# Nanobody substitutions against a PAAR domain-containing protein

The nanobody covers a patch of strands and neighbouring loops on a PAAR domain-containing protein from Betaproteobacteria. This surface mixes nonpolar side chains, which offer places to pack, with charged ones that can form salt bridges. All structures and binding effects described here are computational predictions, not measurements.

Target sequence: MSLPIAVLGDRTDHGGRIITGSTTHTIGGKPVARLHDLVECPRCYPDGRPHGVNRIIEAHPTLTVGGRRVALHGHRTECGCLLVGSTVARVG

Starting nanobody sequence: QLQLVESGGGLVQAGGSMRLSCAASGTEEIVYWGWHRQAPGKQRELVAKIVLEYIDYDDSVKGRFTISRDNTKNTVYLQMNSLKVEDTAVYYCAATPLSRPGRFYWGQGTQVTVSS

Structure prediction before any mutation:
């Protein structure tokens, strides 16, 4: 099964967005997102503290861009959000 | 530890304007700048934020407030125009340095009071 590659500007299931990506590789003019790229999430923990800026912590097991494994639709961030990949480019 | 110092608050008449400033200590790159506010008896809420190249506003302040930054002074600003009594709150600066994602550092807060 194949999943869309995520890119800078893609949303998360908590209403966040990917805010960094590759400086060299793009899909549709948008930088490819990779492991440890940053996401900003507007949701708060139960104590009111914002999820804030956190890292992508899941990625494709082998496909890399610029030495970092590529992030896909459904991959997880530190705050528990899932990426909503938007590209037509898919990998298995 | 990142330290944030707010200034610029005070008393202003409804319809007036005010500019808040918040300077961060040191030279760390800041990836999130935010202004939050807390009115009496209410939870702290986001007013405006700059996240790298993205700027967002709470709907209640769109068109009236402008967030901006000056990277040479490591400072974020909030220009507040057309102030309403409902804008009365303690305003807090928040920042996240690139080196510590997931961490929010807060200023001490500055009171803004809008009189009718």
């Amino acid at each position: 099964m194949s999943l869309p590659i995520a890119v800078l500007g893609d949303r998360t299931d908590h209403g966040g967005r990917i805010i960094t990506g590759s400086t060299t590789h793009t899909i549709g003019g948008k930088p490819v997102a990779r492991l440890h790229d940053l996401v900003e999430c507007p949701r708060c923990y139960p104590d009111g503290r914002p999820h804030g800026v956190n890292r992508i912590i899941e990625a494709h097991p082998t496909l890399t861009v610029g030495g970092r494994r590529v992030a896909l639709h459904g991959h997880r961030t530190e705050c528990g959000c899932l990426l909503v990949g938007s590209t037509v480019a898919r990998v298995g | 530890q990142l330290q944030l110092v707010e200034s610029g608050g005070g008393l202003v008449q409804a319809g007036g304007s005010m500019r808040l400033s918040c300077a961060a200590s040191g030279t760390e790159e800041i990836v999130y700048w935010g202004w939050h506010r807390q009115a009496p008896g209410k939870q702290r809420e986001l007013v405006a934020k700059i996240v790298l190249e993205y700027i967002d506003y709470d709907d209640s302040v769109k068109g009236r407030f402008t967030i901006s930054r000056d990277n040479t002074k490591n400072t974020v600003y909030l220009q507040m125009n057309s102030l309403k009594v409902e804008d009365t709150a303690v305003y807090y600066c928040a920042a996240t340095p690139l080196s510590r994602p997931g961490r929010f550092y807060w200023g001490q807060g500055t009171q803004v009071t809008v009189s009718s």

Numbering is sequential along each chain and follows no antibody scheme. Every substitution is in the binder, and each mutant is compared with the baseline, the best design up to that point.

## 1. V to I at position 51

With V to I at position 51, the nanobody is predicted to bind more weakly. Binder V51, in CDR2, rests against target I19 and E40, while the mutant cannot be placed reliably. Isoleucine adds only a methylene group, so the site may have little spare room. The baseline keeps valine.

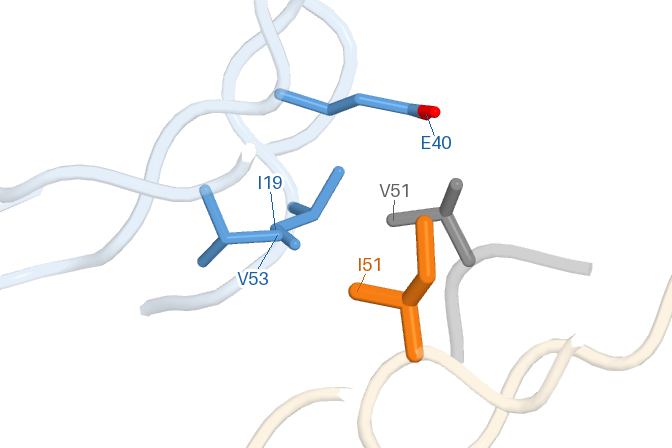
V to I at position 51 near target I19, E40 and V53, with the old side chain gray, the new one orange and target residues blue. Only one of the repeated predictions is pictured each time, with dashes for its possible hydrogen bonds; the text goes by what most predictions agree on, which may be fewer bonds.

## 2. V to W at position 31

V to W at position 31 is expected to hurt binding. In CDR1, V31 makes a nonpolar contact with target V53. No dependable arrangement emerges with tryptophan, whose double ring is perhaps too bulky here, and the substitution is dropped.

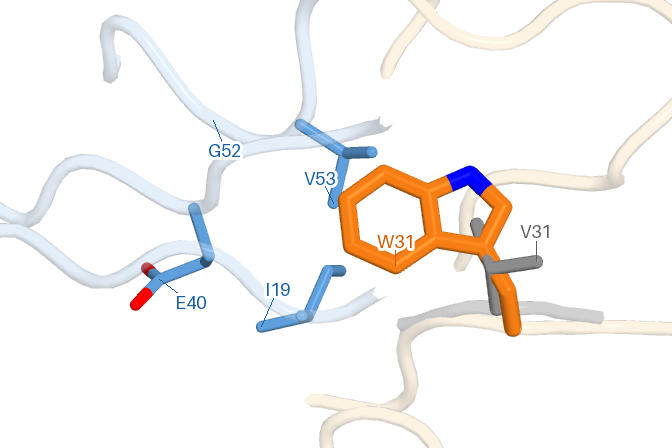
V to W at position 31, overlaid on the baseline pose, with target I19, E40, G52 and V53.

## 3. V to Y at position 31

Predicted binding is reduced by V to Y at position 31. Valine's contact with target V53 gives way to an uncertain binding mode. Both aromatic replacements fare poorly, which suggests that a compact side chain fits better, so V31 stays.

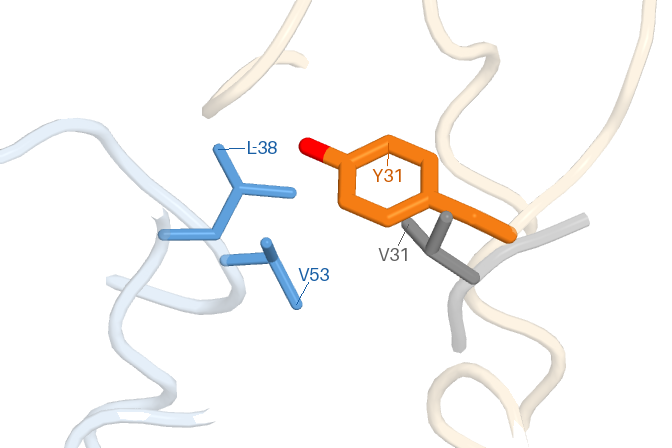
V to Y at position 31, with target L38 and V53.

## 4. F to V at position 104

The modelled interaction gets weaker with F to V at position 104. The CDR3 phenylalanine lies against target P50 and G52, and the mutant has no well-defined placement. Proline and glycine offer a good surface for a flat ring, and valine may be too short to reach it. The baseline is unchanged.

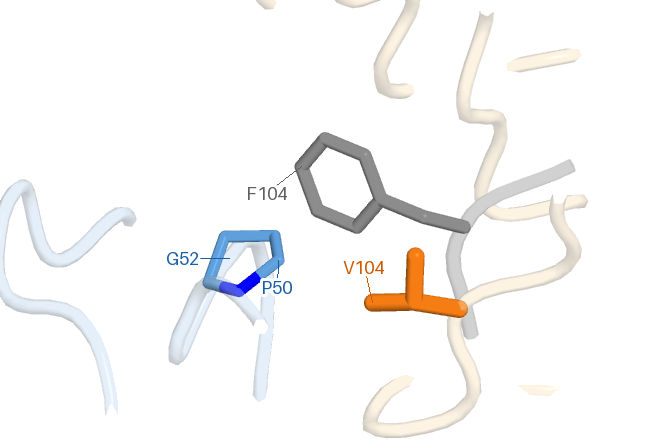
F to V at position 104, with target P50 and G52.

## 5. Y to W at position 54

Y to W at position 54 is predicted to be roughly neutral. Binder Y54, in CDR2, touches target R17 and I19, and tryptophan keeps these contacts while extending to target L8 and G9. Covering more surface evidently does not guarantee a predicted gain, and tyrosine remains in the baseline.

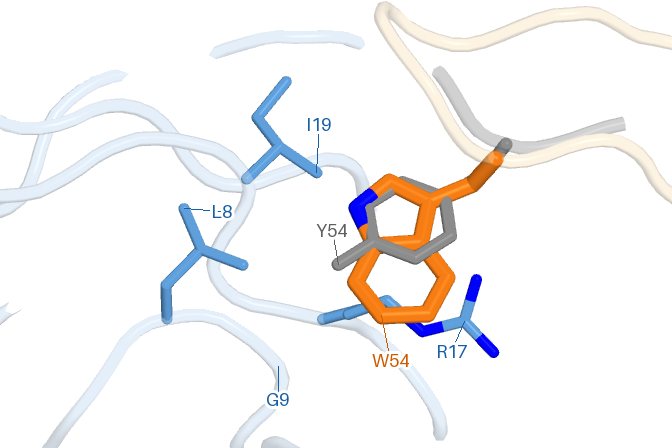
Y to W at position 54, with target L8, G9, R17 and I19.

## 6. P to L at position 101 and F to D at position 104

Together, P to L at position 101 and F to D at position 104 are predicted to be deleterious. In the baseline CDR3, P101 meets target V53 and R55, and F104 covers target P50 and G52. The mutant's position on the target is unresolved. A charge in place of a packing ring could be costly, but this pair cannot separate the effects. Neither substitution is kept from it.

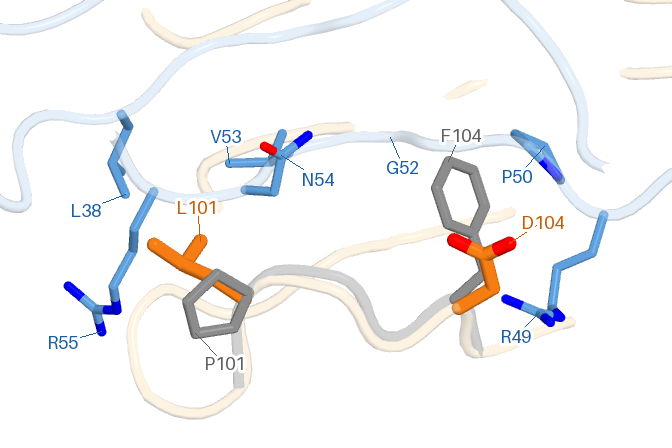
P to L at position 101 and F to D at position 104, overlaid on the baseline pose, with target residues including P50, G52, V53 and R55.

## 7. K to Q at position 49

K to Q at position 49 weakens the modelled interaction. Binder K49, in CDR2, forms a salt bridge with target E40, whereas the mutant yields no trustworthy complex. Glutamine is polar but uncharged, so loss of the charge pair is a likely cause. Lysine is retained.

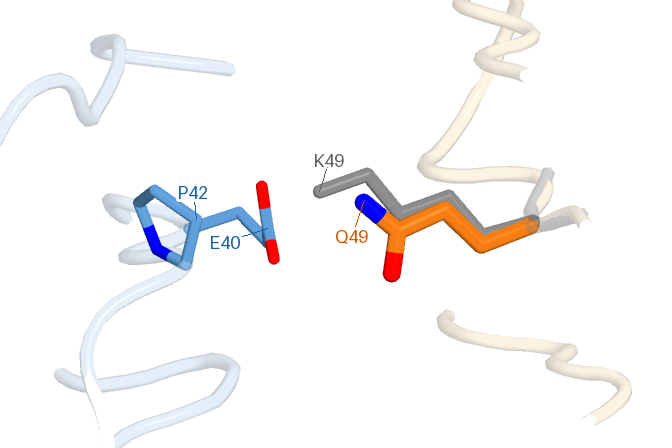
K to Q at position 49, overlaid on the baseline pose, with target E40 and P42.

## 8. G to H at position 102

The mutant with G to H at position 102 is predicted to bind more weakly. The backbone of G102, in CDR3, hydrogen-bonds to the backbone of target V53. With histidine the contacts are too uncertain to describe. Glycine, which lacks a side chain, may permit the close approach or loop shape that this bond needs, and it stays.

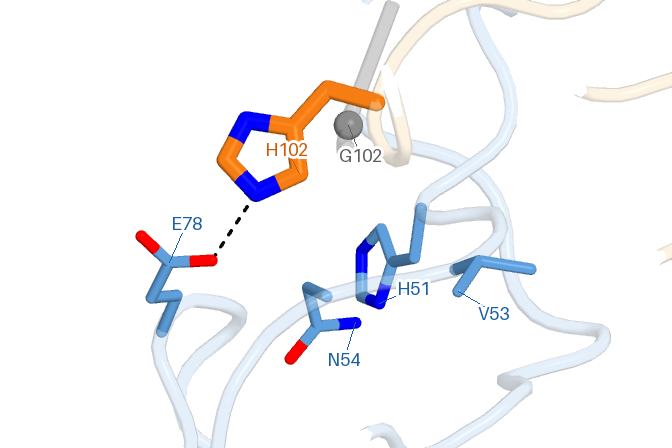
G to H at position 102, with target H51, V53, N54 and E78.

## 9. F to W at position 104

F to W at position 104 reduces predicted binding. Phenylalanine sits on target P50 and G52, but the tryptophan mutant settles into no clear orientation. Aromatic character alone seems insufficient, with ring size or shape probably mattering too. The substitution is set aside.

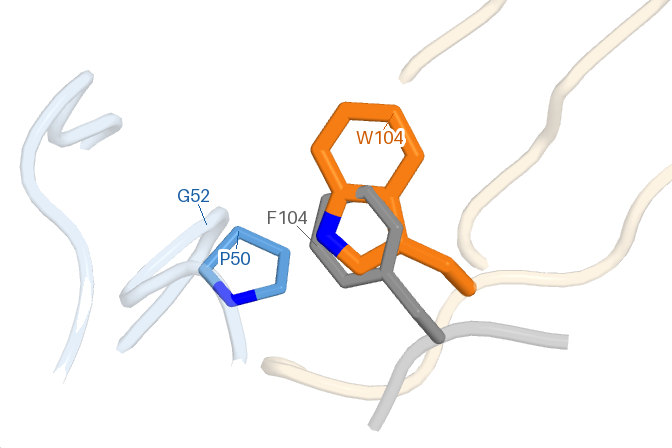
F to W at position 104, with target P50 and G52.

## 10. Y to F at position 54 and L to M at position 98

With Y to F at position 54 and L to M at position 98, the nanobody is predicted to bind more tightly. F54 keeps tyrosine's contacts with target R17 and I19 and adds target L8 and G9. In CDR3, L98 only grazes target L38 and R55, whereas M98 packs against L38. Elsewhere, binder Y32 loses its contact with target V53.

Removing the hydroxyl may let the ring settle onto nonpolar surface, and flexible methionine may reach further than branched leucine. Neither can be credited alone, especially since W54 touches the same target residues without a predicted gain. Both substitutions enter the baseline.

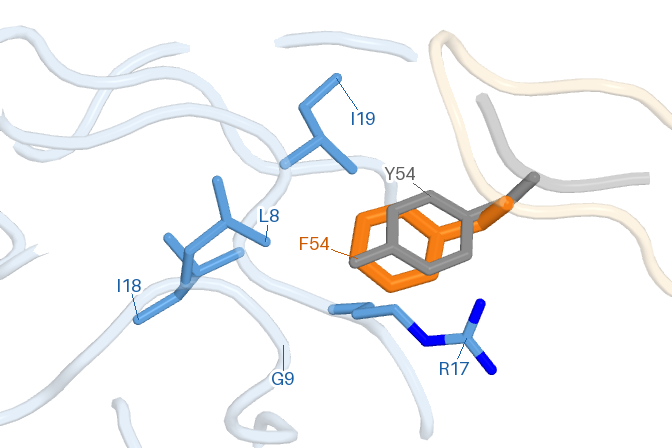
Y to F at position 54, with target L8, G9, R17, I18 and I19.

## 11. F to V at position 104

On the updated baseline, F to V at position 104 is expected to hurt binding greatly. F104 here contacts target P50, and valine again leaves the complex poorly defined. Seeing this in both backgrounds supports the idea that a small branched side chain cannot replace the ring. The baseline stands.

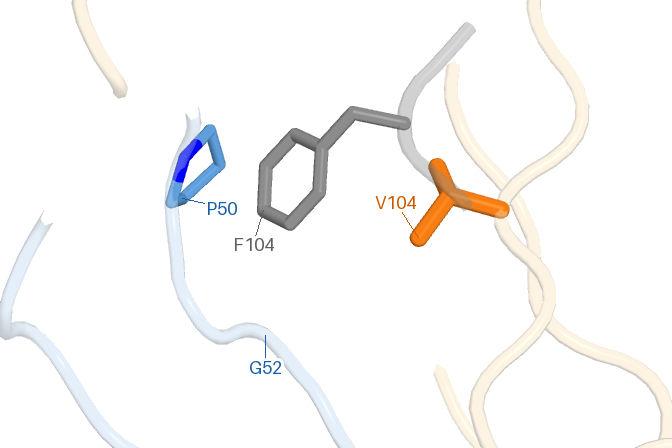
F to V at position 104, with target P50 and G52.

## 12. K to R at position 49 and L to F at position 52

The modelled interaction gets much weaker with K to R at position 49 and L to F at position 52. In the baseline CDR2, K49 pairs with target E40 and L52 leans on target I19. The mutant gives no reliable contacts to compare. Arginine keeps the charge and phenylalanine stays nonpolar, so added bulk or altered shape at either site may be responsible. Both are discarded.

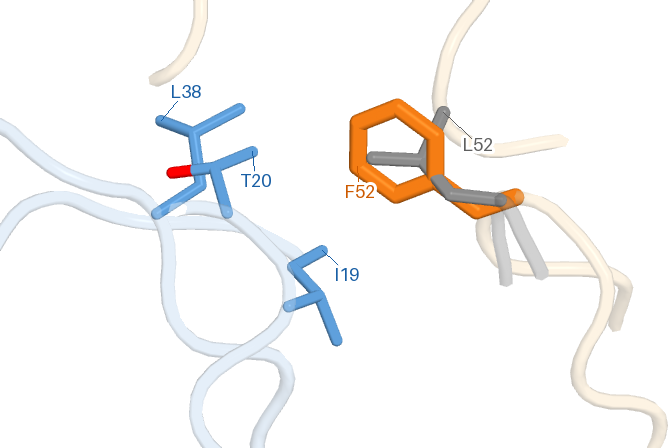
L to F at position 52, with target I19, T20 and L38.

## 13. P to L at position 101

Predicted binding is greatly improved by P to L at position 101. In this baseline P101 contacts only target V53, while leucine reaches both V53 and R55. Its longer nonpolar side chain may pack better, and removing proline may free the backbone beside binder G102. L101 joins the baseline. The result also points to aspartate as the likely problem in mutant 6, although the backgrounds differ.

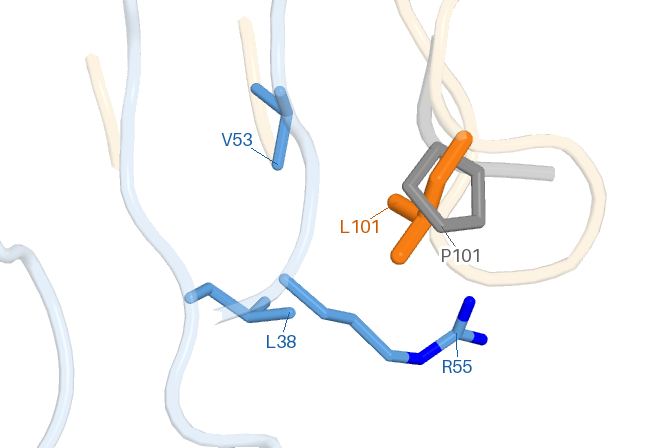
P to L at position 101, with target L38, V53 and R55.

## 14. F to N at position 104

F to N at position 104 is predicted to be strongly deleterious. Asparagine still touches target P50, as phenylalanine does, but binder F54 loses its contact with target G9. A small polar amide probably makes a poorer partner for proline than a broad ring, even with the contact preserved. The substitution is not carried forward.

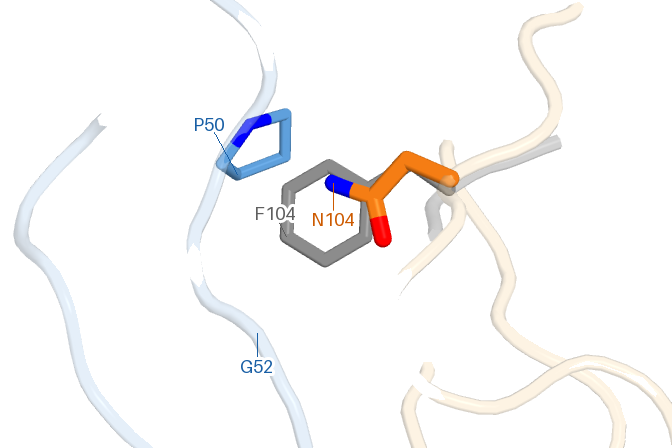
F to N at position 104, with target P50 and G52.

## 15. F to Y at position 104

The modelled interaction gets stronger with F to Y at position 104. Both rings lie against target P50, so the contacts do not explain the gain. Tyrosine preserves the ring shape, and its hydroxyl might suit a partly exposed position. The baseline now carries Y104.

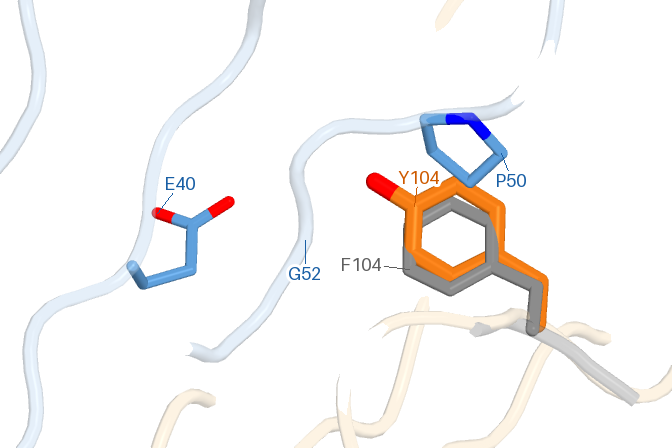
F to Y at position 104, with target E40, P50 and G52.

## 16. F to D at position 54 and G to E at position 102

Combining F to D at position 54 with G to E at position 102 sharply reduces predicted binding. Baseline F54 spans target L8, G9, R17 and I19, and G102 makes the backbone hydrogen bond to target V53. The mutant cannot be positioned with confidence. Aspartate probably sacrifices the ring's packing, and glutamate may crowd the backbone bond, but their shares are unknown. Neither is adopted.

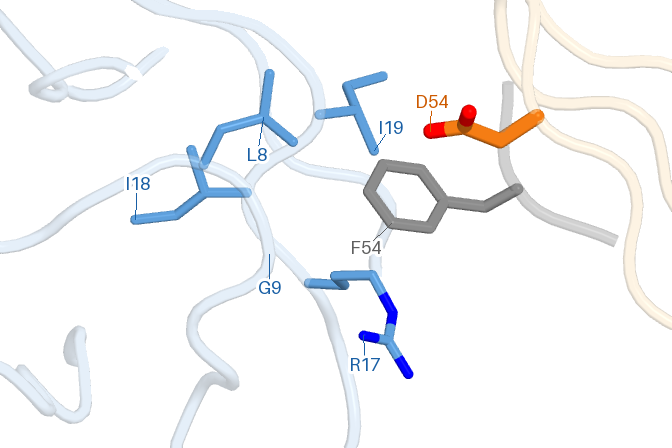
F to D at position 54, with target L8, G9, R17, I18 and I19.

## 17. M to L at position 98 and Y to F at position 104

M to L at position 98 and Y to F at position 104, both returns to starting residues, are together expected to hurt binding. Methionine's packing on target L38 shrinks to a glancing touch, while the ring at 104 stays on target P50. Binder L101 regains a contact with target R55 that the baseline lacks, so that contact alone does not ensure tighter predicted binding.

Mutant 15 already favors tyrosine over phenylalanine, so this loss does not establish a separate benefit from methionine. The baseline keeps M98 and Y104.

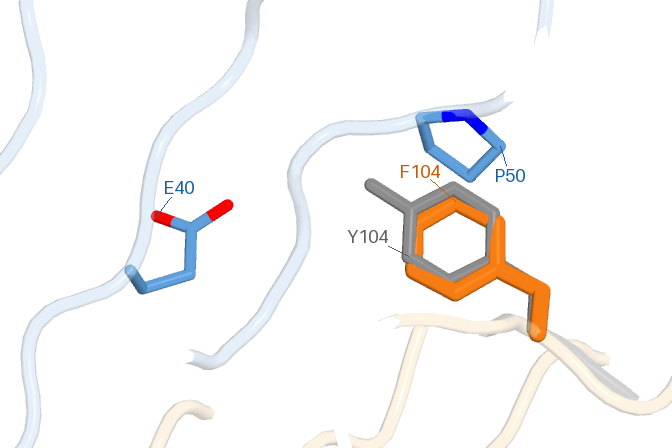
Y to F at position 104, with target E40 and P50.

## The best design

The best design overall is mutant 15, which carries Y to F at position 54, L to M at position 98, P to L at position 101 and F to Y at position 104. It is predicted to bind far more tightly than the starting nanobody, and its interface is modelled with confidence.

Final sequence: QLQLVESGGGLVQAGGSMRLSCAASGTEEIVYWGWHRQAPGKQRELVAKIVLEFIDYDDSVKGRFTISRDNTKNTVYLQMNSLKVEDTAVYYCAATPMSRLGRYYWGQGTQVTVSS

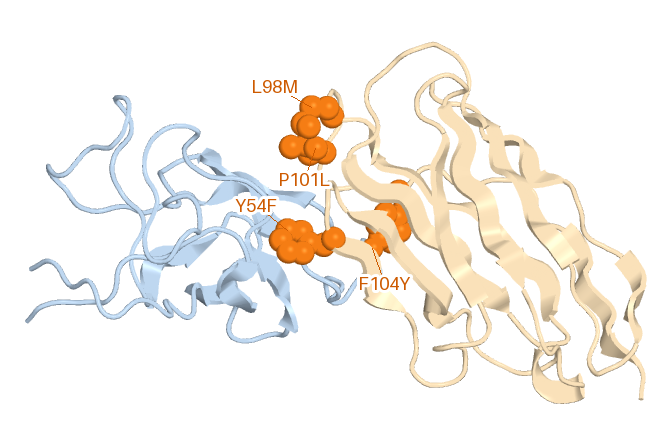
The final complex, with the target pale blue, the binder pale orange and side chains that differ from the start as orange spheres.

## What this target wants from a binder

In CDR3, the predictions favor leucine at 101 against target V53, glycine at 102 for the backbone hydrogen bond to the same residue, and tyrosine at 104 on target P50. L101 and Y104 each improve predicted binding as single substitutions. Methionine at 98 on target L38 and phenylalanine at 54 across target L8, G9, R17 and I19 are supported as a pair.

Elsewhere, the predictions favor keeping modest aliphatic side chains: binder V31 on target V53, V51 on target I19 and E40, and, less certainly, L52 on target I19. Lysine at 49 supplies the positive partner for target E40. Binder Y32 also packs against E40, and binder D56 forms a salt bridge with target R17, although neither position is varied.

The predictions argue against extra bulk at 31 and 51, removing the charge at 49, replacing glycine at 102, and small side chains or tryptophan at 104. They also disfavor R49 with F52 and D54 with E102, though only as combinations.